Side-chain replacements in a minibinder against a bacterial DUF2004 domain

A phenylalanine on one strand of the target, a bacterial DUF2004 domain-containing protein, lies among several side chains of the starting 71-residue minibinder. Nearby are a pair of histidines, a helix bearing methionine and glutamate, and a basic stretch that pairs with the binder's second strand. All structures and binding effects described here are predicted by computation, not measured.

Target sequence: MLEPYRKKNRPMRKQSDQGLDDKRYELLRKFVQALSDLDSSTLQEDFDLTSVMILEIYELLPVYFLEGAAISIPLPTYGAAGDLIPLMTTYDYGDGDIAVECYLLGDGEPSEAILHVHFEKGNLIYGFINS

Starting binder sequence: MKREYNPVWIYDLKGNPLLSFWVKADISLDDLIKEIKDVVKENGIKDFVAHGRIKDGSLLILVNDKPYLVR

Backbone model:
């Protein structure tokens, strides 16, 4: 299929000094809360994850987090004080869409799990989790 | 809302982000590999790691010419 596969290329640009606006931050928080709660319905219905994506996540979470750990994201003000390793990095495409790399917290402590998401027109699009 | 496109993420071998683009969510594995290779060629990228999703949601990790399907 030729014409519909590709939208357009965008160079990534790092925005180390800009945080997420309140609406995008709340979407990210809700997404990670659904991960923490193993809330498949929210992941499927609100965030359009397929069953394959959800199973991938459920196999990955125990690699990074103890069973029952509360998984969360950094507070919006975290990293403002010149941390050596930022816990959330945003990339601005210049058209209002952004990409986020976010270290996940386990019981409030930074983990090695990095969540990659994209915001397009106010919608959160799950990418993947790695370290 | 039905997702029509998924992002593809392109990094250098050191993990630095280089670019991203969107592909149709129903893309096949072979077509996704072809699209990634076309994009990196168009942008003069020699060595890369790409992450992208195929139609069932499975993750492709493409390291230059070596595909790894995570499922």
């Amino acid at each position: 299929m030729l014409e519909p596969y590709r939208k357009k290329n965008r160079p990534m640009r790092k925005q180390s000094d800009q945080g997420l606006d309140d609406k995008r931050y709340e979407l990210l928080r809700k997404f990670v809360q659904a991960l923490s709660d193993l809330d498949s319905s929210t992941l499927q219905e609100d965030f359009d994850l397929t069953s394959v994506m959800i199973l991938e996540i459920y196999e990955l979470l125990p690699v990074y987090f103890l069973e029952g750990a509360a998984i969360s994201i950094p507070l919006p003000t975290y990293g403002a004080a010149g941390d050596l390793i930022p816990l959330m990095t945003t990339y601005d495409y210049g058209d209002g869409d952004i990409a986020v790399e976010c270290y996940l917290l386990g019981d409030g402590e930074p983990s090695e799990a990095i969540l990659h998401v994209h915001f397009e027109k106010g919608n959160l699009i799950y990418g993947f989790i790695n370290s | 809302m039905k997702r029509e496109y998924n992002p593809v993420w392109i990094y250098d071998l050191k993990g630095n982000p280089l670019l991203s683009f969107w592909v149709k969510a129903d893309i096949s594995l072979d077509d996704l590999i072809k699209e990634i290779k076309d994009v990196v060629k168009e942008n003069g990228i020699k060595d890369f790691v790409a992450h992208g999703r195929i139609k069932d949601g499975s993750l492709l990790i493409l390291v230059n010419d070596k595909p790894y399907l995570v499922r």

Replacements are always in the binder. Each variant is built on and compared with the reference, the best design up to that point, which is initially the starting binder.

(1) Y5D/L18I. Binder Y5, on the first strand, rests against target K7, while L18, on the second, only grazes target P11 and M12. The variant ranks about level with the reference and is not kept. D5 forms a salt bridge with target K7, and I18 makes a backbone hydrogen bond with target M12. The charge pair may simply make up for the lost aromatic packing.

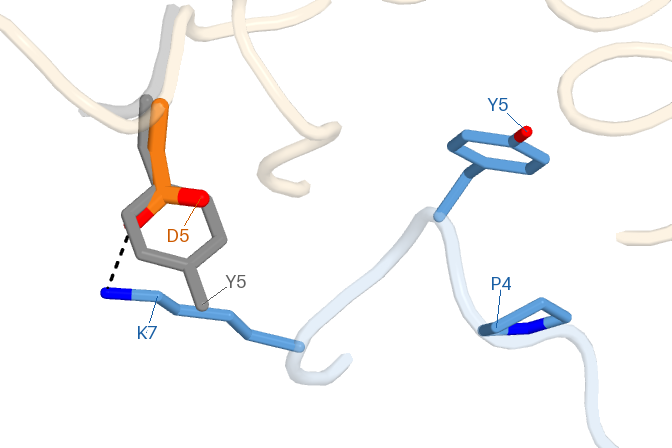
Y5D with target P4, Y5 and K7, showing the old side chain in gray, the new one in orange and target residues in blue. Dashes in these pictures mark polar contacts in a single prediction; only those that persist from model to model count as bonds in the text.

(2) L18I. The leucine that brushes target P11 and M12 is now replaced on its own. Predicted affinity is essentially unchanged, and the reference stands. The backbone hydrogen bond to target M12 reappears, consistent with isoleucine's preference for strands, but brings no evident benefit. Comparison with variant 1 suggests that Y5D is also roughly neutral.

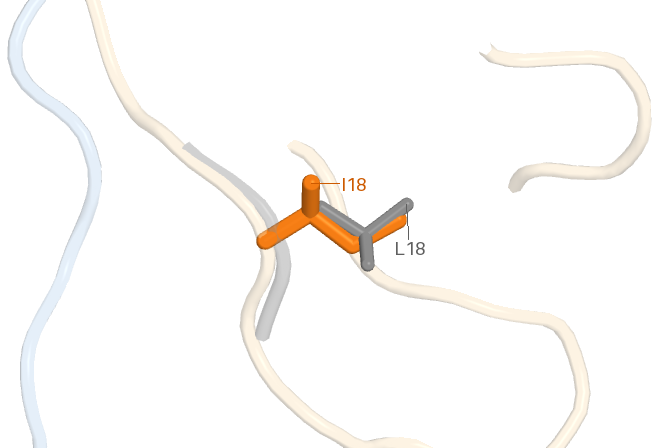
L18I, with no target residue near enough to be drawn.

(3) R3M/I27P. Both positions are in binder loops. R3 hydrogen-bonds to the backbone of target F47 and lies against D48 and I125, and I27 contacts target Y5. This variant ranks far lower and is discarded. No reliable binding arrangement is obtained. Methionine lacks arginine's charge and side-chain hydrogen-bond donors, and proline constrains the backbone, so either could be responsible.

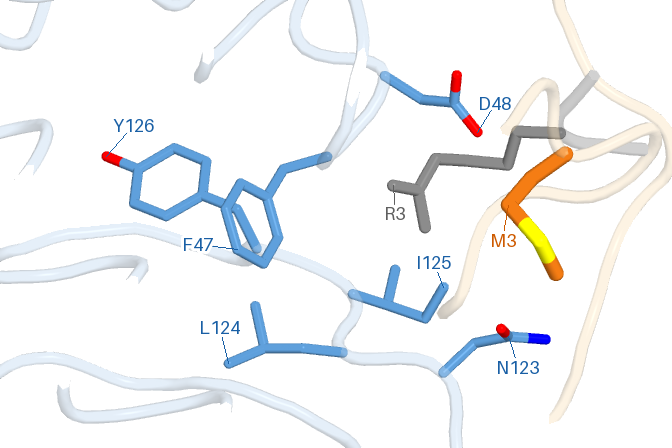
R3M with target F47, D48, N123, L124, I125 and Y126.

(4) R53K. On the binder's third strand, R53 packs against target M53, forms a salt bridge with E56 and donates a hydrogen bond to the G127 backbone. The lysine variant is predicted to bind much more weakly and is set aside. Its position on the target is uncertain. Positive charge alone appears insufficient, perhaps because arginine's broad guanidinium group can span the helix and strand partners as lysine's amine cannot.

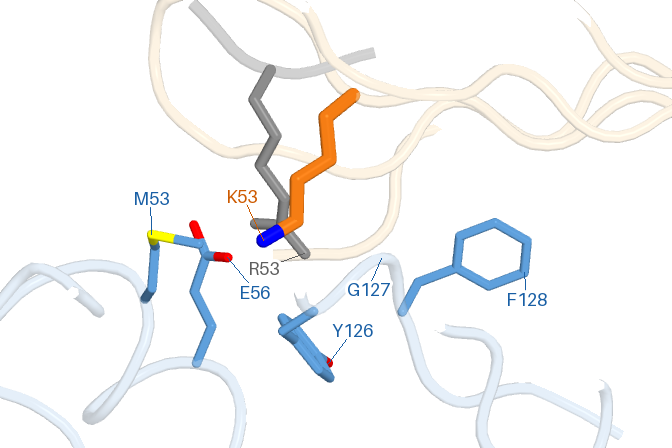
R53K with target M53, E56, Y126, G127 and F128.

(5) L59I. L59, on the binder's fourth strand, makes only marginal contact with target E56 and F128. Predicted affinity decreases sharply, so leucine stays. The variant cannot be placed with confidence, and such light contacts do not explain the loss. Branching closer to the backbone might disturb the binder's own packing.

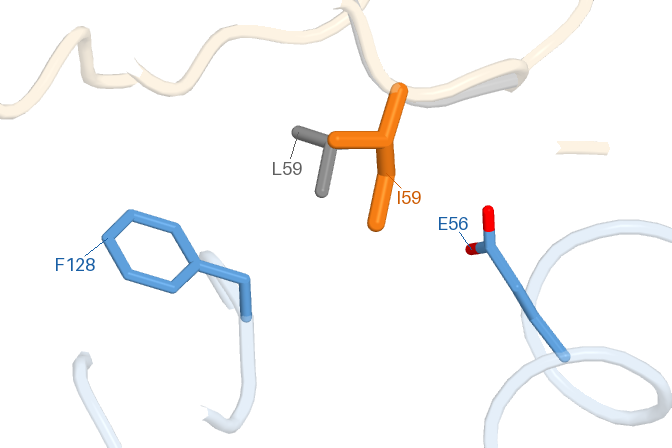
L59I with target E56 and F128.

(6) H51Y. H51, on the binder's third strand, sits against target F128. The variant ranks higher and becomes the reference. Y51 retains that packing and adds a hydrogen bond to target N130. Elsewhere, binder W9 gains contact with target G127, and binder V39 loses contact with target N9. The longer aromatic side chain probably helps by covering the phenylalanine while its hydroxyl reaches the asparagine.

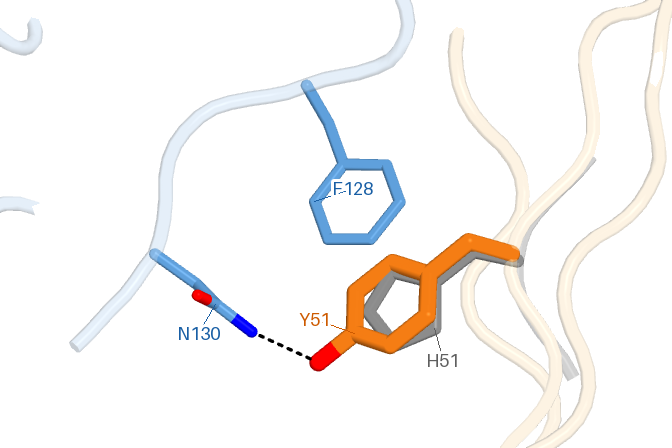
H51Y with target F128 and N130.

(7) W9L/L18V. W9, on the binder's first strand, contacts target M12, H118, G127 and F128, whereas L18 just reaches P11 and M12. The pair ranks much worse and is not retained. L9 keeps only H118 and F128, V18 remains peripheral, and binder V23 picks up target Y5. Loss of the broad indole surface is a plausible cause, although a contribution from valine cannot be excluded.

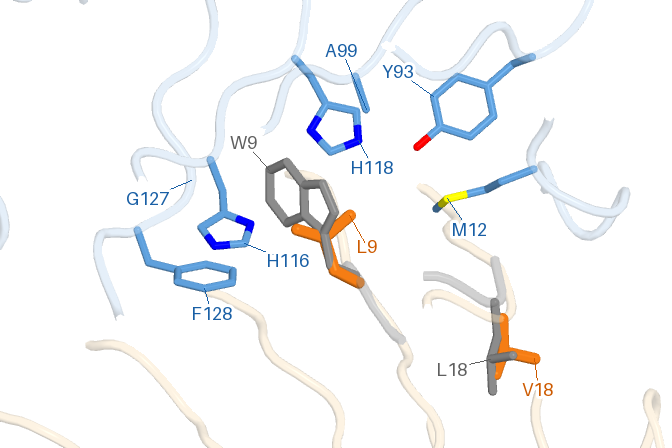
W9L/L18V with target M12, Y93, A99, H116, H118, G127 and F128.

(8) R53M. This replaces the binder arginine that links target M53, E56 and the G127 backbone. A large decrease in predicted affinity follows, and the reference is unchanged. No dependable model of the complex emerges. Methionine offers a long nonpolar chain but neither the salt bridge nor the hydrogen bond. Together with R53K, this suggests that both the charge and the shape of arginine matter.

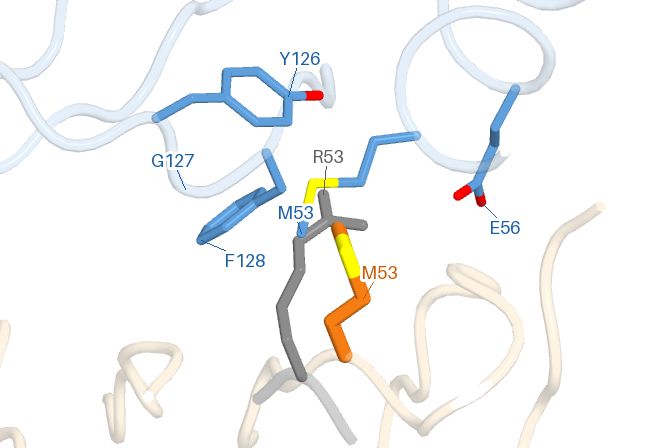
R53M with target M53, E56, Y126, G127 and F128.

(9) E42L. E42, in the binder's first helix, forms a salt bridge with target R6. The ranking hardly moves, and the replacement is not adopted. L42 gives up the bridge and only skims target N9, while binder I27 loses contact with target Y5. The bridge appears dispensable, possibly because binder E35 also pairs with target R6.

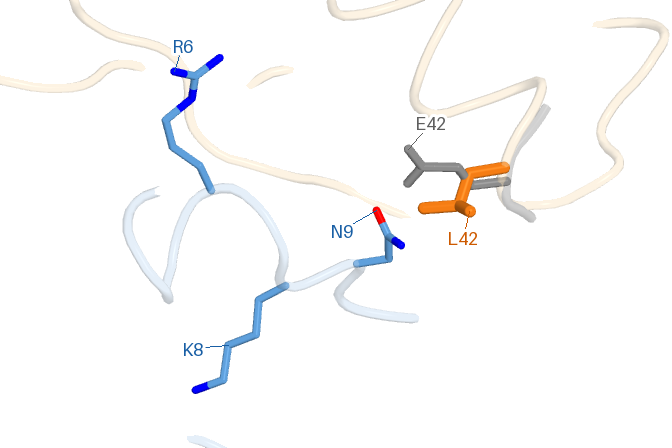
E42L with target R6, K8 and N9.

(10) W9Y/W22L. Binder W9 contacts target M12, H118, G127 and F128. W22, on the second strand, pairs through its backbone with target K7 and lies against H118, E120 and I125. The variant is predicted to bind more weakly and is dropped. Y9 touches only F128. L22 preserves the backbone bond, but its side chain now meets target K7 and K8. Both smaller residues lose H118, which suggests that this surface suits large rings, though their separate effects are unresolved.

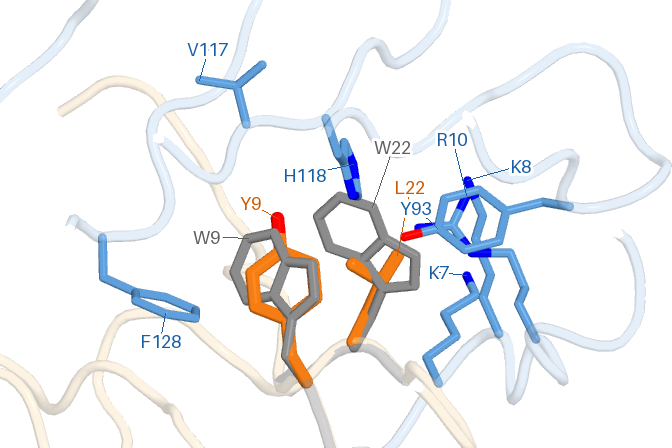
W9Y/W22L with target K7, K8, R10, Y93, V117, H118 and F128.

(11) M1N. The binder's N-terminal methionine lightly touches target D48. Predicted affinity increases, and this variant takes over as the reference. N1 is only loosely in contact with target D48 and T50, so the contacts offer no clear explanation. A small polar residue may be better suited to this polar loop.

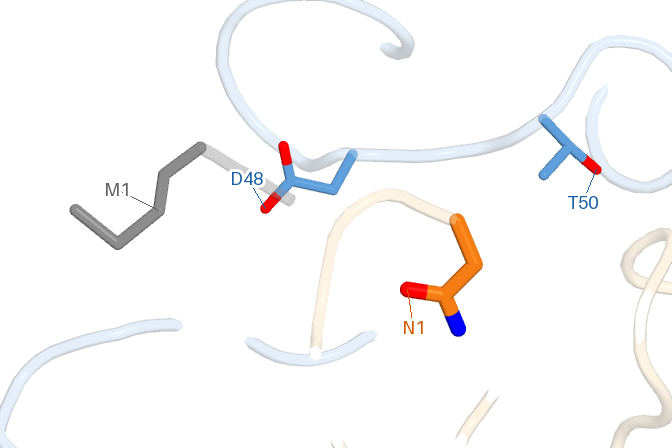
M1N with target D48 and T50, the old binder being overlaid on the new pose.

(12) N16T. N16 lies in a binder loop and has no persistent target contact. The variant ranks about the same and is not carried forward. T16 likewise has no steady partner. Binder P7 gains contact with target H118, while binder D56 loses its backbone hydrogen bond to target T50, with no apparent net effect.

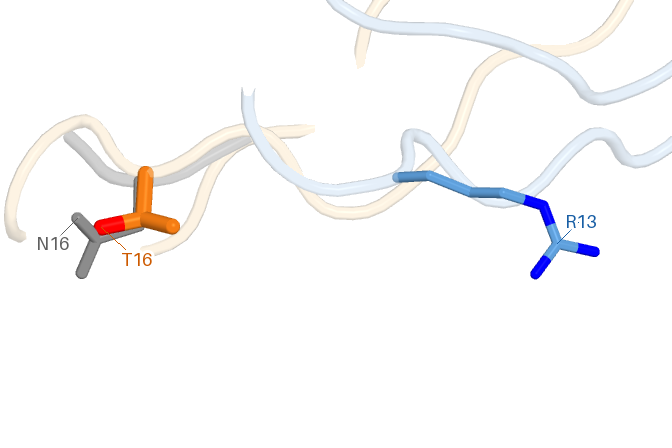
N16T with target R13.

(13) L18A/Y51L. Binder L18 grazes target P11, and Y51 packs against target F128 and hydrogen-bonds to N130. The combination ranks far below the reference, which is retained. The prediction gives no trustworthy placement. Leucine removes the ring and hydroxyl that seemed useful in variant 6, but alanine could also weaken the binder's second strand, so neither replacement can be singled out.

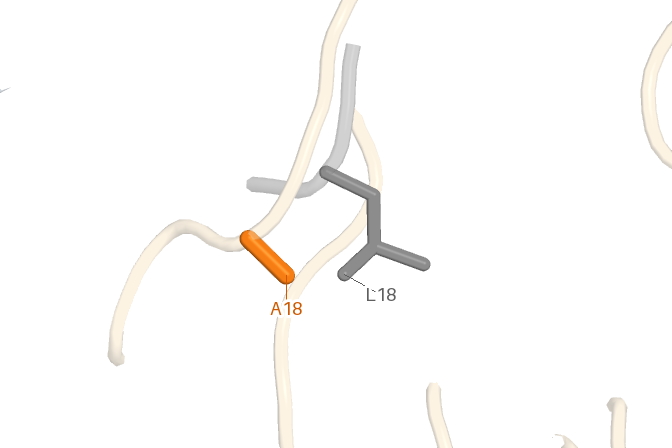
L18A, with no target residue within drawing range.

(14) K34E. K34, in the binder's first helix, has no consistent partner on the target. The charge reversal leaves predicted affinity much as it was and is not kept. E34 also stays out of steady contact, which probably accounts for the tolerance.

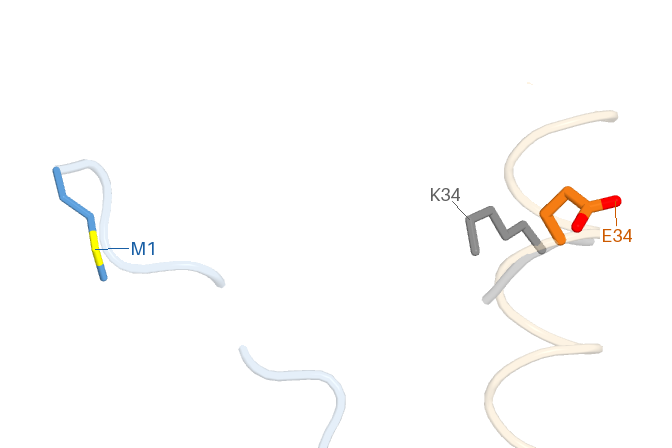
K34E with target M1.

(15) Y11F/L18I. Y11, on the binder's first strand, hydrogen-bonds to target H116 and packs against H116 and F128, while L18 brushes target P11. The variant is predicted to bind more tightly, and both replacements enter the reference. F11 keeps the packing without the hydrogen bond, and I18 again makes a backbone bond with target M12. Because L18I alone was neutral, Y11F is the likelier source, although that comparison used an earlier reference. The hydroxyl may cost more to remove from water than its hydrogen bond returns.

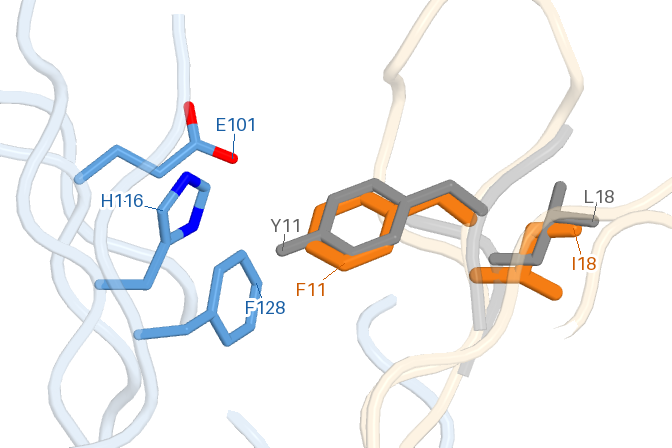
Y11F/L18I with target E101, H116 and F128.

(16) R3G/R53D. In the current reference, binder R3 forms a salt bridge with target D48 and contacts I125, and R53 still engages target M53, E56 and G127. Predicted affinity decreases steeply, and the variant is rejected. No credible binding arrangement is found. Glycine removes the side chain at position 3, and aspartate would bring negative charge near target E56. The earlier results at position 53 suggest that R53D could suffice, leaving the effect of R3G unknown.

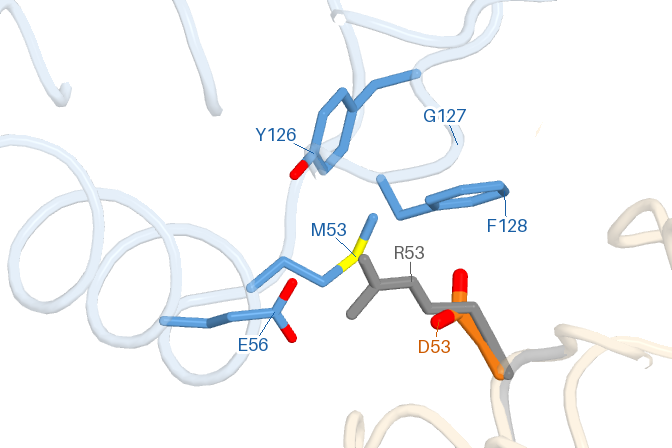
R53D with target M53, E56, Y126, G127 and F128, the variant being overlaid on the earlier design's pose.

The best design overall is variant 15, which carries M1N/Y11F/L18I/H51Y. It ranks far higher than the starting binder, and its interface is predicted with confidence.

Final binder sequence: NKREYNPVWIFDLKGNPILSFWVKADISLDDLIKEIKDVVKENGIKDFVAYGRIKDGSLLILVNDKPYLVR

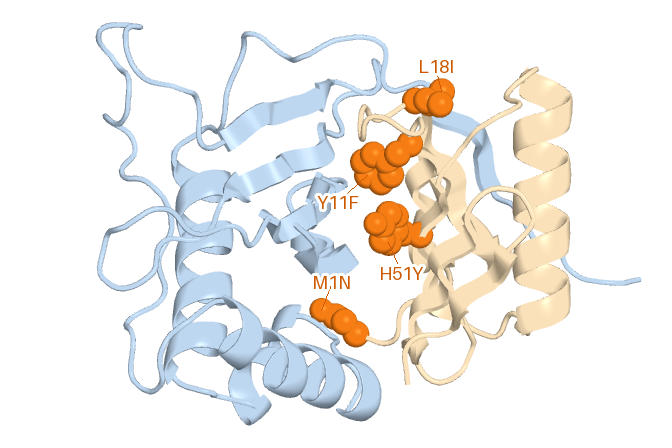
The final complex, with the target in pale blue, the binder in pale orange and side chains that differ from the start as orange spheres.

The predictions favor a binder that surrounds target F128 with aromatic and nonpolar side chains: W9, which also reaches target H116 and H118; F11; Y51, whose hydroxyl meets target N130; and L59, where even isoleucine fares badly. Position 53 calls for arginine to join target M53, E56 and the G127 backbone. The favored design also pairs binder residues 18, 20, 22 and 24 with the target backbone between Y5 and M12, and has asparagine at its N terminus.

Binder positions 5, 16, 34 and 42 tolerate the replacements tried, and gaining or losing a salt bridge to target K7 or R6 makes little predicted difference. Replacing binder R53 or L59 is best avoided. So is shrinking W9, W22 or Y51 or removing R3, although the evidence for these comes from paired replacements.